The target is a glucose/sorbosone dehydrogenase-like protein from Flavobacteriales, possibly a single domain of it.

Target sequence: MKKMKFYTALVLTLLLISCGSDDPAPVIPPTQDLDLSETTIWTGPTIVFQKSSGGDPSAAENRDVITPNVIITRGNSGGQIYNAASENSANKNTSPAGTLWARGTTDNLQNLEFSTFRGTLAKPKDNVGVNLVLLLVEDNIALDITFTSWSQQEAGGFAYERSSME

Starting binder: QNPERQFRIKPMETQIEEIEMLLEFVLKKLAEAMKNNDGKSSEKEIAKLEKQAEILIKELEELKESLKEAQQ

Co-folded model of the target and the binder:
């Protein structure tokens, strides 16, 4: 699909720019290239998801099925969350596959600056409690999400609260 | 009995409810696509929705098994 290839190329280009600069460089926000006017916003009740450290990422209770295209979990070696619908492990350089992330809330969707998971959060443990928007690119869905915990070193615990489908 | 089991039960019940809502949505879309089948592009959409339903059914079955184990 042209749209998926375009978003993938944009994400990879942004990561390469970030890796190659010692000084702050102007970064054109990816959201200026996104048309979010037709995006479905999920405003349904907040749900809580959690994965305990050491929980098996292949076990269904340790995966958040947001849509059939995006199933979030985290490996027990630590590191980043990943999309179990299409990935077997994390790739911190690109994001969980099919996702873009921004700081803010869906109330201000058109003005948000979307990037990869690490491009937006840098260190997830330092951003517990921060309001984020998760964009599911293929589904064209935006939802509000806030991490409530993020384990280090002991591999793979995390929790968040997110909006749901109404 | 075991309070740690109760901490696992409530989140799994929530996950099951969410997947049931997703599955209902996907099945409605599938029924609509089957009614409006107009050739190869409709066949691609139907196959995609069938795969999505299969994913949700599998996840739902696994969660229900985990919930049953936690309640014992």
């Amino acid at each position: 699909m042209k749209k998926m290839k375009f978003y993938t190329a944009l994400v990879l280009t942004l990561l390469l720019i970030s890796c190659g600069s010692d000084d702050p460089a102007p970064v054109i926000p990816p959201t200026q290239d996104l048309d979010l006017s037709e995006t479905t916003i999920w405003t349904g009740p907040t749900i809580v998801f959690q994965k305990s450290s050491g929980g098996d990422p292949s076990a269904a209770e340790n995966r958040d099925v947001i849509t059939p295209n995006v199933i979030i979990t985290r490996g027990n070696s630590g590191g980043q969350i990943y999309n179990a619908a299409s990935e077997n492990s994390a790739n911190k350089n690109t994001s969980p596959a099919g996702t873009l992330w921004a700081r803010g809330t869906t109330d201000n969707l058109q003005n948000l600056e979307f990037s990869t998971f690490r491009g937006t959060l840098a260190k997830p443990k330092d951003n517990v409690g921060v309001n984020l928007v998760l964009l599911l690119v293929e589904d064209n869905i935006a939802l509000d999400i806030t991490f409530t915990s993020w384990s280090q070193q002991e591999a793979g615990g995390f929790a968040y609260e997110r909006s749901s489908m109404e | 009995q075991n309070p740690e089991r109760q901490f696992r039960i409530k989140p799994m019940e929530t996950q099951i409810e969410e997947i049931e809502m997703l599955l209902e949505f996907v099945l409605k879309k599938l029924a609509e696509a089957m009614k409006n089948n107009d050739g190869k592009s409709s066949e691609k959409e139907i196959a995609k929705l069938e795969k999505q339903a299969e994913i949700l059914i599998k996840e739902l079955e696994e969660l229900k098994e985990s919930l049953k184990e936690a309640q014992q």

Every structure and effect described here comes from computational prediction, not from measurement.

Problem: With the starting binder as the reference, what does Q52Y do in its second helix?

Solution: Predicted affinity is far lower. Gln52 rests against the target's Pro68, whereas with tyrosine the binder cannot be placed reliably at all. The rigid ring may be too bulky beside this loop, though no dependable structure confirms that. Gln52 stays.

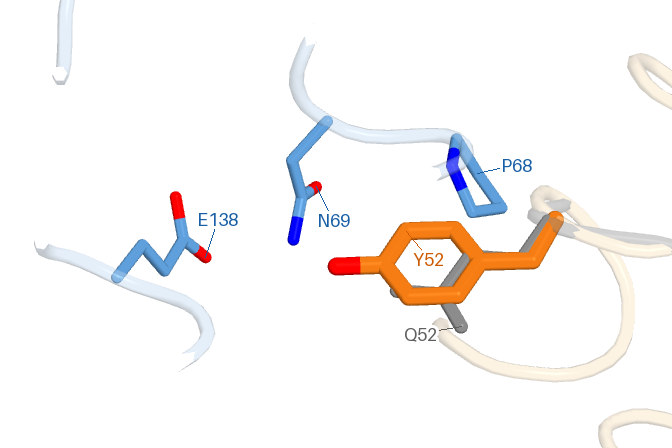
Q52Y, overlaid on the earlier pose near target Pro68 and Asn69, with the old side chain gray, the new one orange and target residues blue. In every panel, a dashed line is a polar contact in that particular model; a bond that most other predictions lack is treated as absent in the text.

Problem: How does S66A, later in the same helix, compare?

Solution: Predicted affinity is essentially unchanged. Ser66 hydrogen bonds to the target's Glu61, while alanine, lacking the hydroxyl, only grazes it. That bond seems to contribute little, and the reference stands.

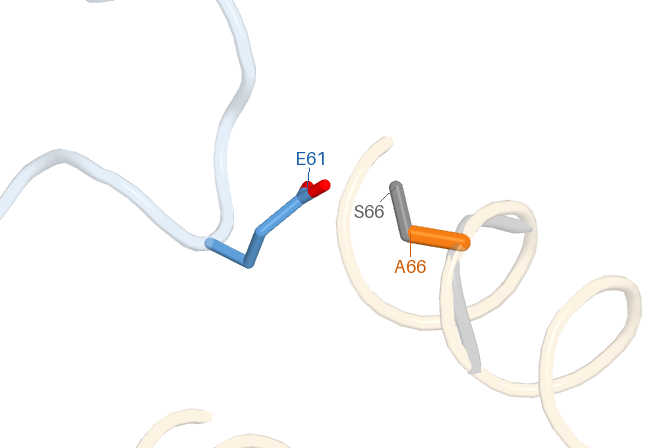
S66A beside target Glu61.

Problem: What follows from E18Q in the first helix?

Solution: This design is predicted to bind more tightly. Glutamine lies against the target's Ile47, just as glutamate does. Elsewhere, binder Glu62 loses its salt bridge to target Arg63, and binder Ser66 its hydrogen bond to target Glu61, so the contacts do not explain the gain. A neutral amide may be easier to shield from water beside a hydrophobic side chain. E18Q enters the reference.

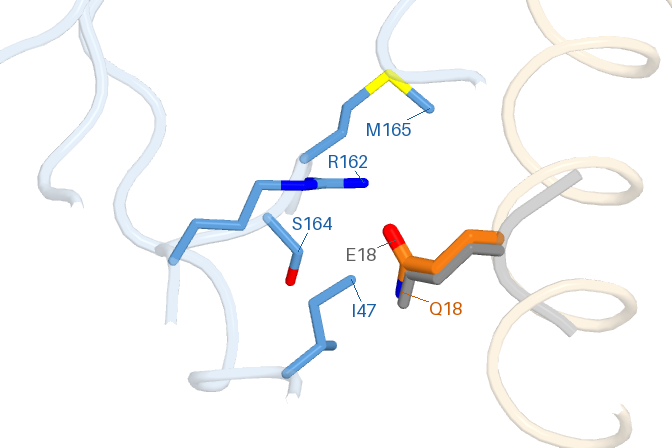
E18Q near target Ile47, Arg162, Ser164 and Met165.

Problem: Does M12L, in the first helix, alter the prediction?

Solution: The calculation shows no real preference. Methionine and leucine both pack against the target's Glu61, and the binder's Glu62 now meets target Ala60. Either nonpolar side chain appears adequate. Met12 remains.

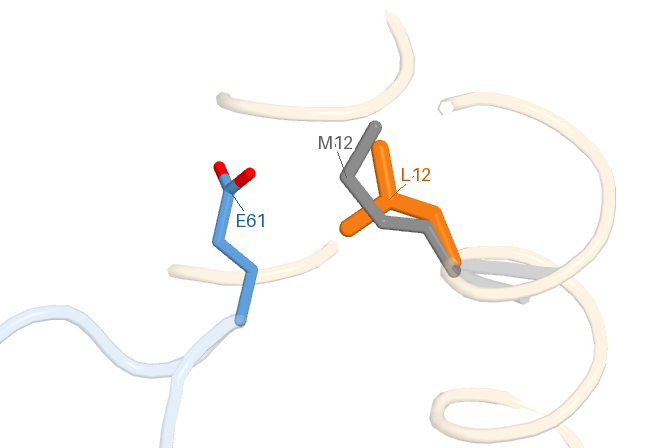
M12L beside target Glu61.

Problem: What happens when I19V shortens a side chain in that helix?

Solution: Predicted binding holds level. Valine keeps isoleucine's contact with the target's Val65, which binder Leu22 now also reaches, perhaps making up for the missing carbon. At target Glu61, binder Ser66 regains its hydrogen bond while binder Leu63 loses contact. The replacement is not kept.

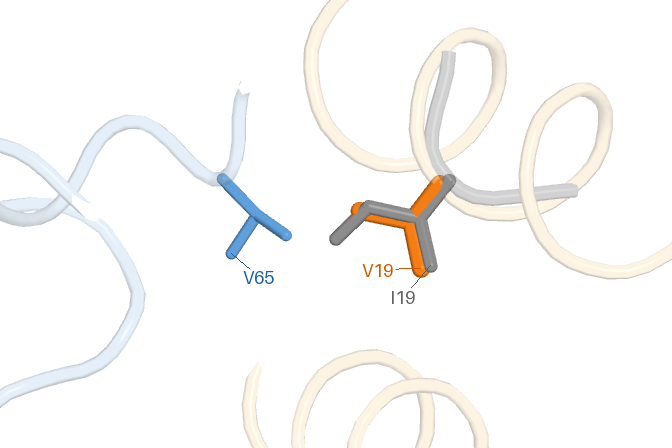
I19V beside target Val65.

Problem: How does the design with L63Q in the second helix fare?

Solution: It is disfavored by the calculation. Leu63 covers the target's Ala60 and Glu61. Glutamine touches Ala60 and hydrogen bonds to its backbone, but leaves Glu61, and the binder shifts. Binder Glu62 recovers its salt bridge to target Arg63. However, binder Arg8 loses a salt bridge to Glu61, and binder Gln15 loses both its packing there and its bond to the Ala60 backbone. A polar newcomer may compete with Gln15 for this loop. Leu63 is retained.

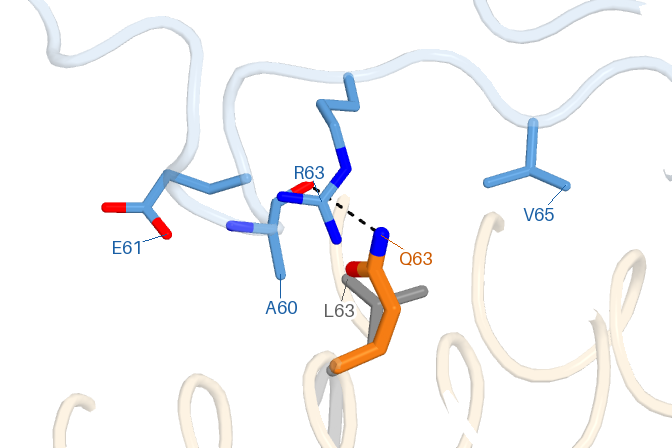
L63Q among target Ala60, Glu61, Arg63 and Val65.

Problem: What is the effect of E59T, one helical turn earlier?

Solution: Weaker binding is predicted. Glu59 forms a salt bridge with the target's Arg63 and packs against its Val65. Short, uncharged threonine keeps only the packing. Although binder Ser66 regains its bond to target Glu61, binder Arg8 and Gln15 lose the same contacts as with L63Q. The cost could therefore lie in these wider changes as well as in the missing salt bridge. The reference keeps Glu59.

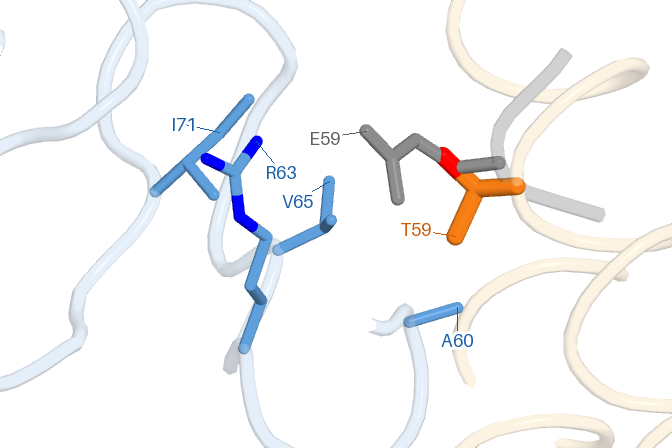
E59T near target Ala60, Arg63, Val65 and Ile71.

Problem: What does P11R bring to the first helix?

Solution: Predicted affinity is higher. Proline only brushes the target's Gln50, whereas the long arginine side chain lies against it, and binder Leu22 gains contact with target Thr67. Arginine makes no salt bridge, so reach may matter more than charge. Removing proline, which lacks a backbone NH, may also steady the helix. The reference now carries P11R and E18Q.

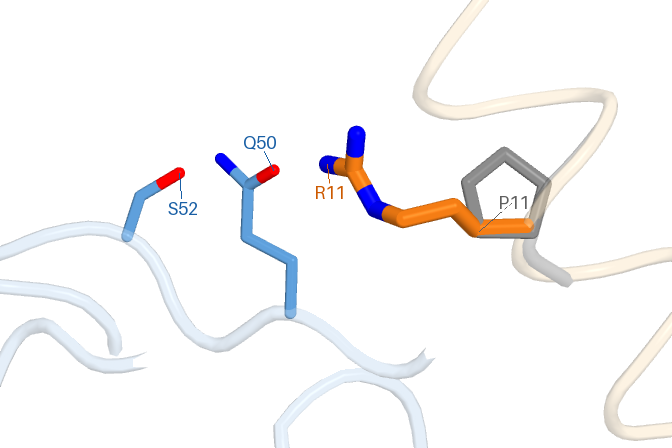
P11R near target Gln50 and Ser52.

Problem: How does M21I, further along that helix, compare?

Solution: The calculation rates the two designs about equally. Met21 packs against the target's Met165, which the shorter, branched isoleucine hardly reaches. Binder Leu22 and Phe25 also contact Met165, which may make this contact dispensable. Met21 stays.

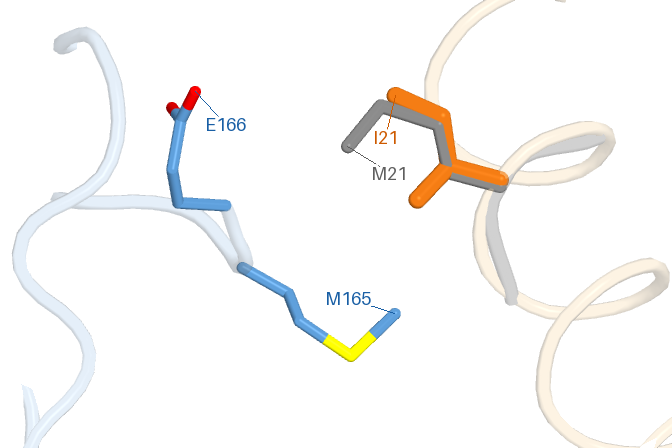
M21I near target Met165 and Glu166.

Problem: What comes of P3G, near the binder's N-terminus?

Solution: Predicted affinity scarcely moves. Neither proline nor glycine makes lasting contact with the target, so the added flexibility probably has little bearing on the interface. The reference is unchanged.

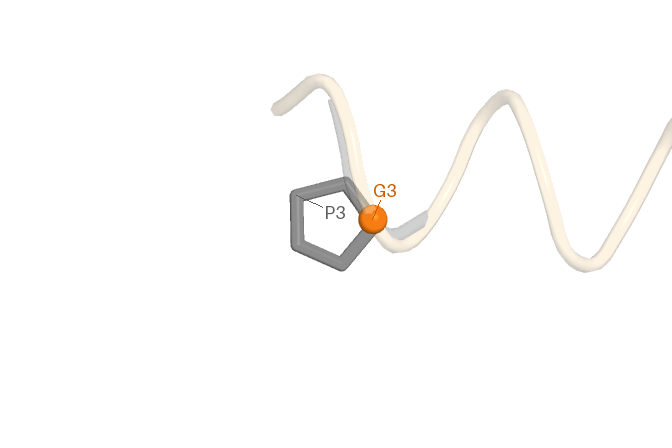
P3G, with no target residue close enough to show.

Problem: What does M12L do now that the binder has Arg11 next to it?

Solution: Again the calculation is indifferent. Leucine takes over methionine's packing against the target's Glu61. Binder Arg8 gains packing on that residue and binder Glu62 on target Ala60, while binder Leu22 and Leu63 part from target Trp42 and Glu61, respectively. These exchanges may cancel out. Met12 is kept.

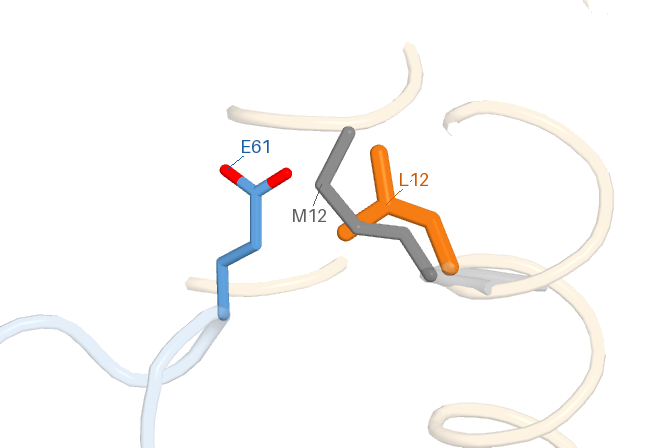
M12L next to target Glu61.

Problem: And what does E59T do in the reference containing Arg11?

Solution: This time predicted affinity is about the same. The salt bridge to the target's Arg63 again disappears, and threonine only skims target Ala60 and Val65. Binder Glu62 gains contact with Ala60, and binder Leu22 leaves target Thr67. Binder Arg8 and Gln15 keep their contacts, suggesting that the earlier penalty owes more to their disturbance than to the salt bridge alone. Glu59 remains.

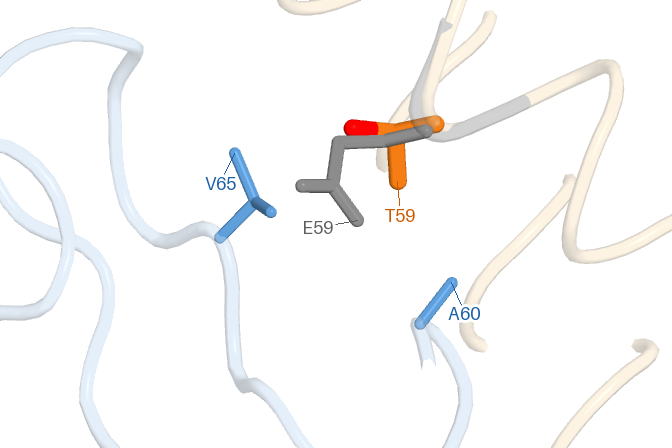
E59T near target Ala60 and Val65.

Problem: How does A47G, in the second helix, affect the design?

Solution: It is neither favored nor disfavored by the calculation. Neither residue stays in touch with the target. Glycine generally weakens helices, and binder Leu22 loses its contact with target Thr67, but no clear penalty appears. The replacement is set aside.

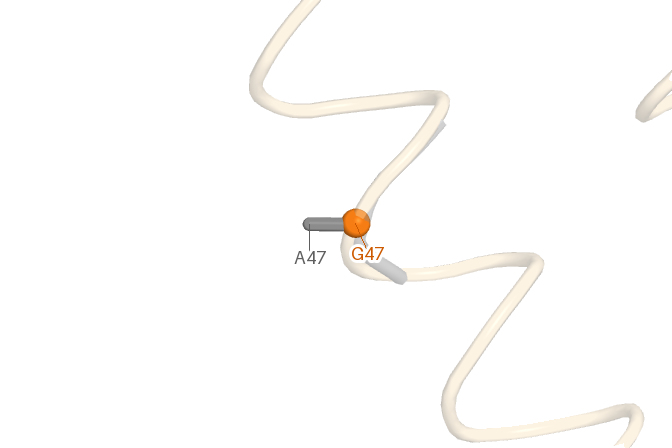
A47G, with no target residue within range of the drawing.

Problem: What results from L56Y in the same helix?

Solution: The design is predicted to bind more weakly. Leu56 sits against the target's Pro68. Tyrosine gives up that contact and only grazes target Val65 and Ile66 as the binder shifts. Binder Arg11 gains backbone hydrogen bonds to target Gln50 and Glu61, plus packing on the latter. But binder Thr14 leaves target Ile47, and binder Gln15 loses its bonds to the backbone of target Ala60 and Arg63. The larger ring probably pushes the helices out of position. Leu56 stays.

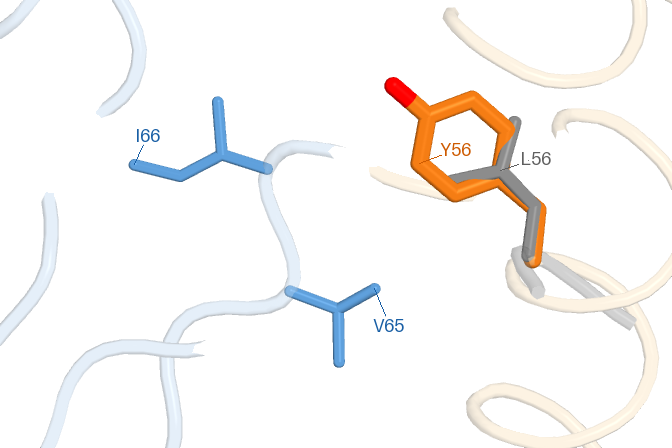
L56Y near target Val65 and Ile66.

Problem: How does the neighboring replacement I55L fare?

Solution: Predicted binding is comparable. Isoleucine lightly touches the target's Pro68 and Ile71. Leucine, branching further from the backbone, settles against Ile71, while binder Leu22 loses contact with target Trp42. The gain and loss may offset each other, and the reference stands.

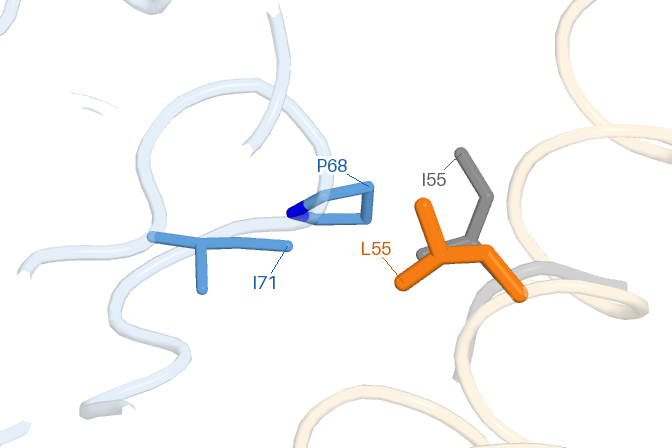
I55L near target Pro68 and Ile71.

Problem: What does the calculation make of L63R in the second helix?

Solution: Predicted affinity is lower. Arginine keeps leucine's contact with the target's Ala60 but not with its Glu61. It hydrogen bonds to the backbone of target Ala60 and Arg63, the very residues to which binder Gln15 loses its bonds, and brings a positive charge close to target Arg63. Binder Ile55 gains packing on target Pro68. Charge repulsion may contribute, but neutral glutamine is also disfavored here, so competition with Gln15 and lost nonpolar packing fit both cases better. Leu63 is retained.

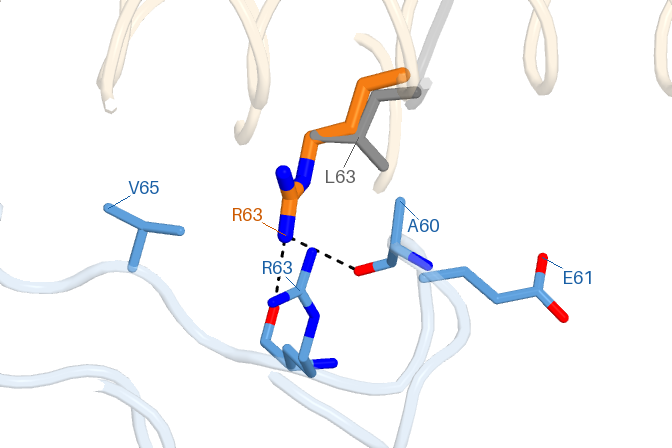
L63R among target Ala60, Glu61, Arg63 and Val65.

The best design overall carries P11R and E18Q. It is predicted to bind more tightly than the starting binder, with a confidently modelled interface.

Final binder: QNPERQFRIKRMETQIEQIEMLLEFVLKKLAEAMKNNDGKSSEKEIAKLEKQAEILIKELEELKESLKEAQQ

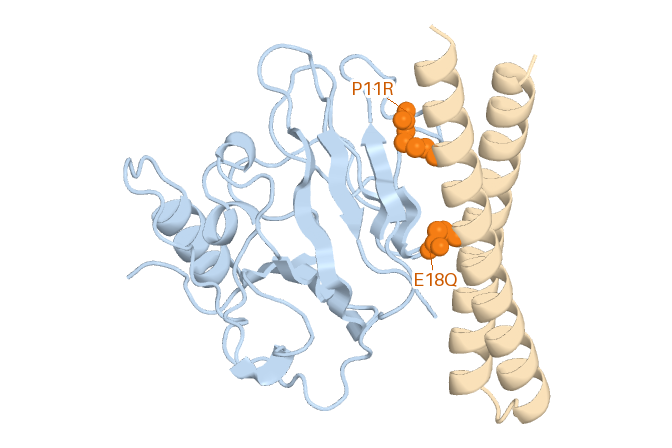
The final complex, with the target pale blue, the binder pale orange and the side chains changed by P11R and E18Q as orange spheres.

The predictions favor a binder that holds the target's Ala60 to Arg63 stretch through the backbone hydrogen bonds of binder Gln15. Gln15 itself is never replaced, but it loses bonds in every disfavored design that has a reliable pose. Around it, the binder has nonpolar Leu63, methionine or leucine at position 12, and Arg8 paired with target Glu61. Binder Glu59 complements target Arg63, though its value depends on the background.

Along the target's strands, the calculation prefers neutral glutamine to glutamate at binder position 18, against target Ile47, and long arginine to proline at position 11, against target Gln50. Isoleucine or valine at binder position 19 suits target Val65. Binder Leu22 and Phe25, both untested, supply hydrophobic cover for target Met165, while binder positions 3, 21, 47, 55 and 66 tolerate the replacements tried.

The predictions argue against tyrosine in place of binder Gln52 or Leu56, where slimmer side chains fit the target's Pro68, and against long polar residues at binder position 63. New hydrogen bonds bring no predicted benefit when they come at the expense of those made by Gln15.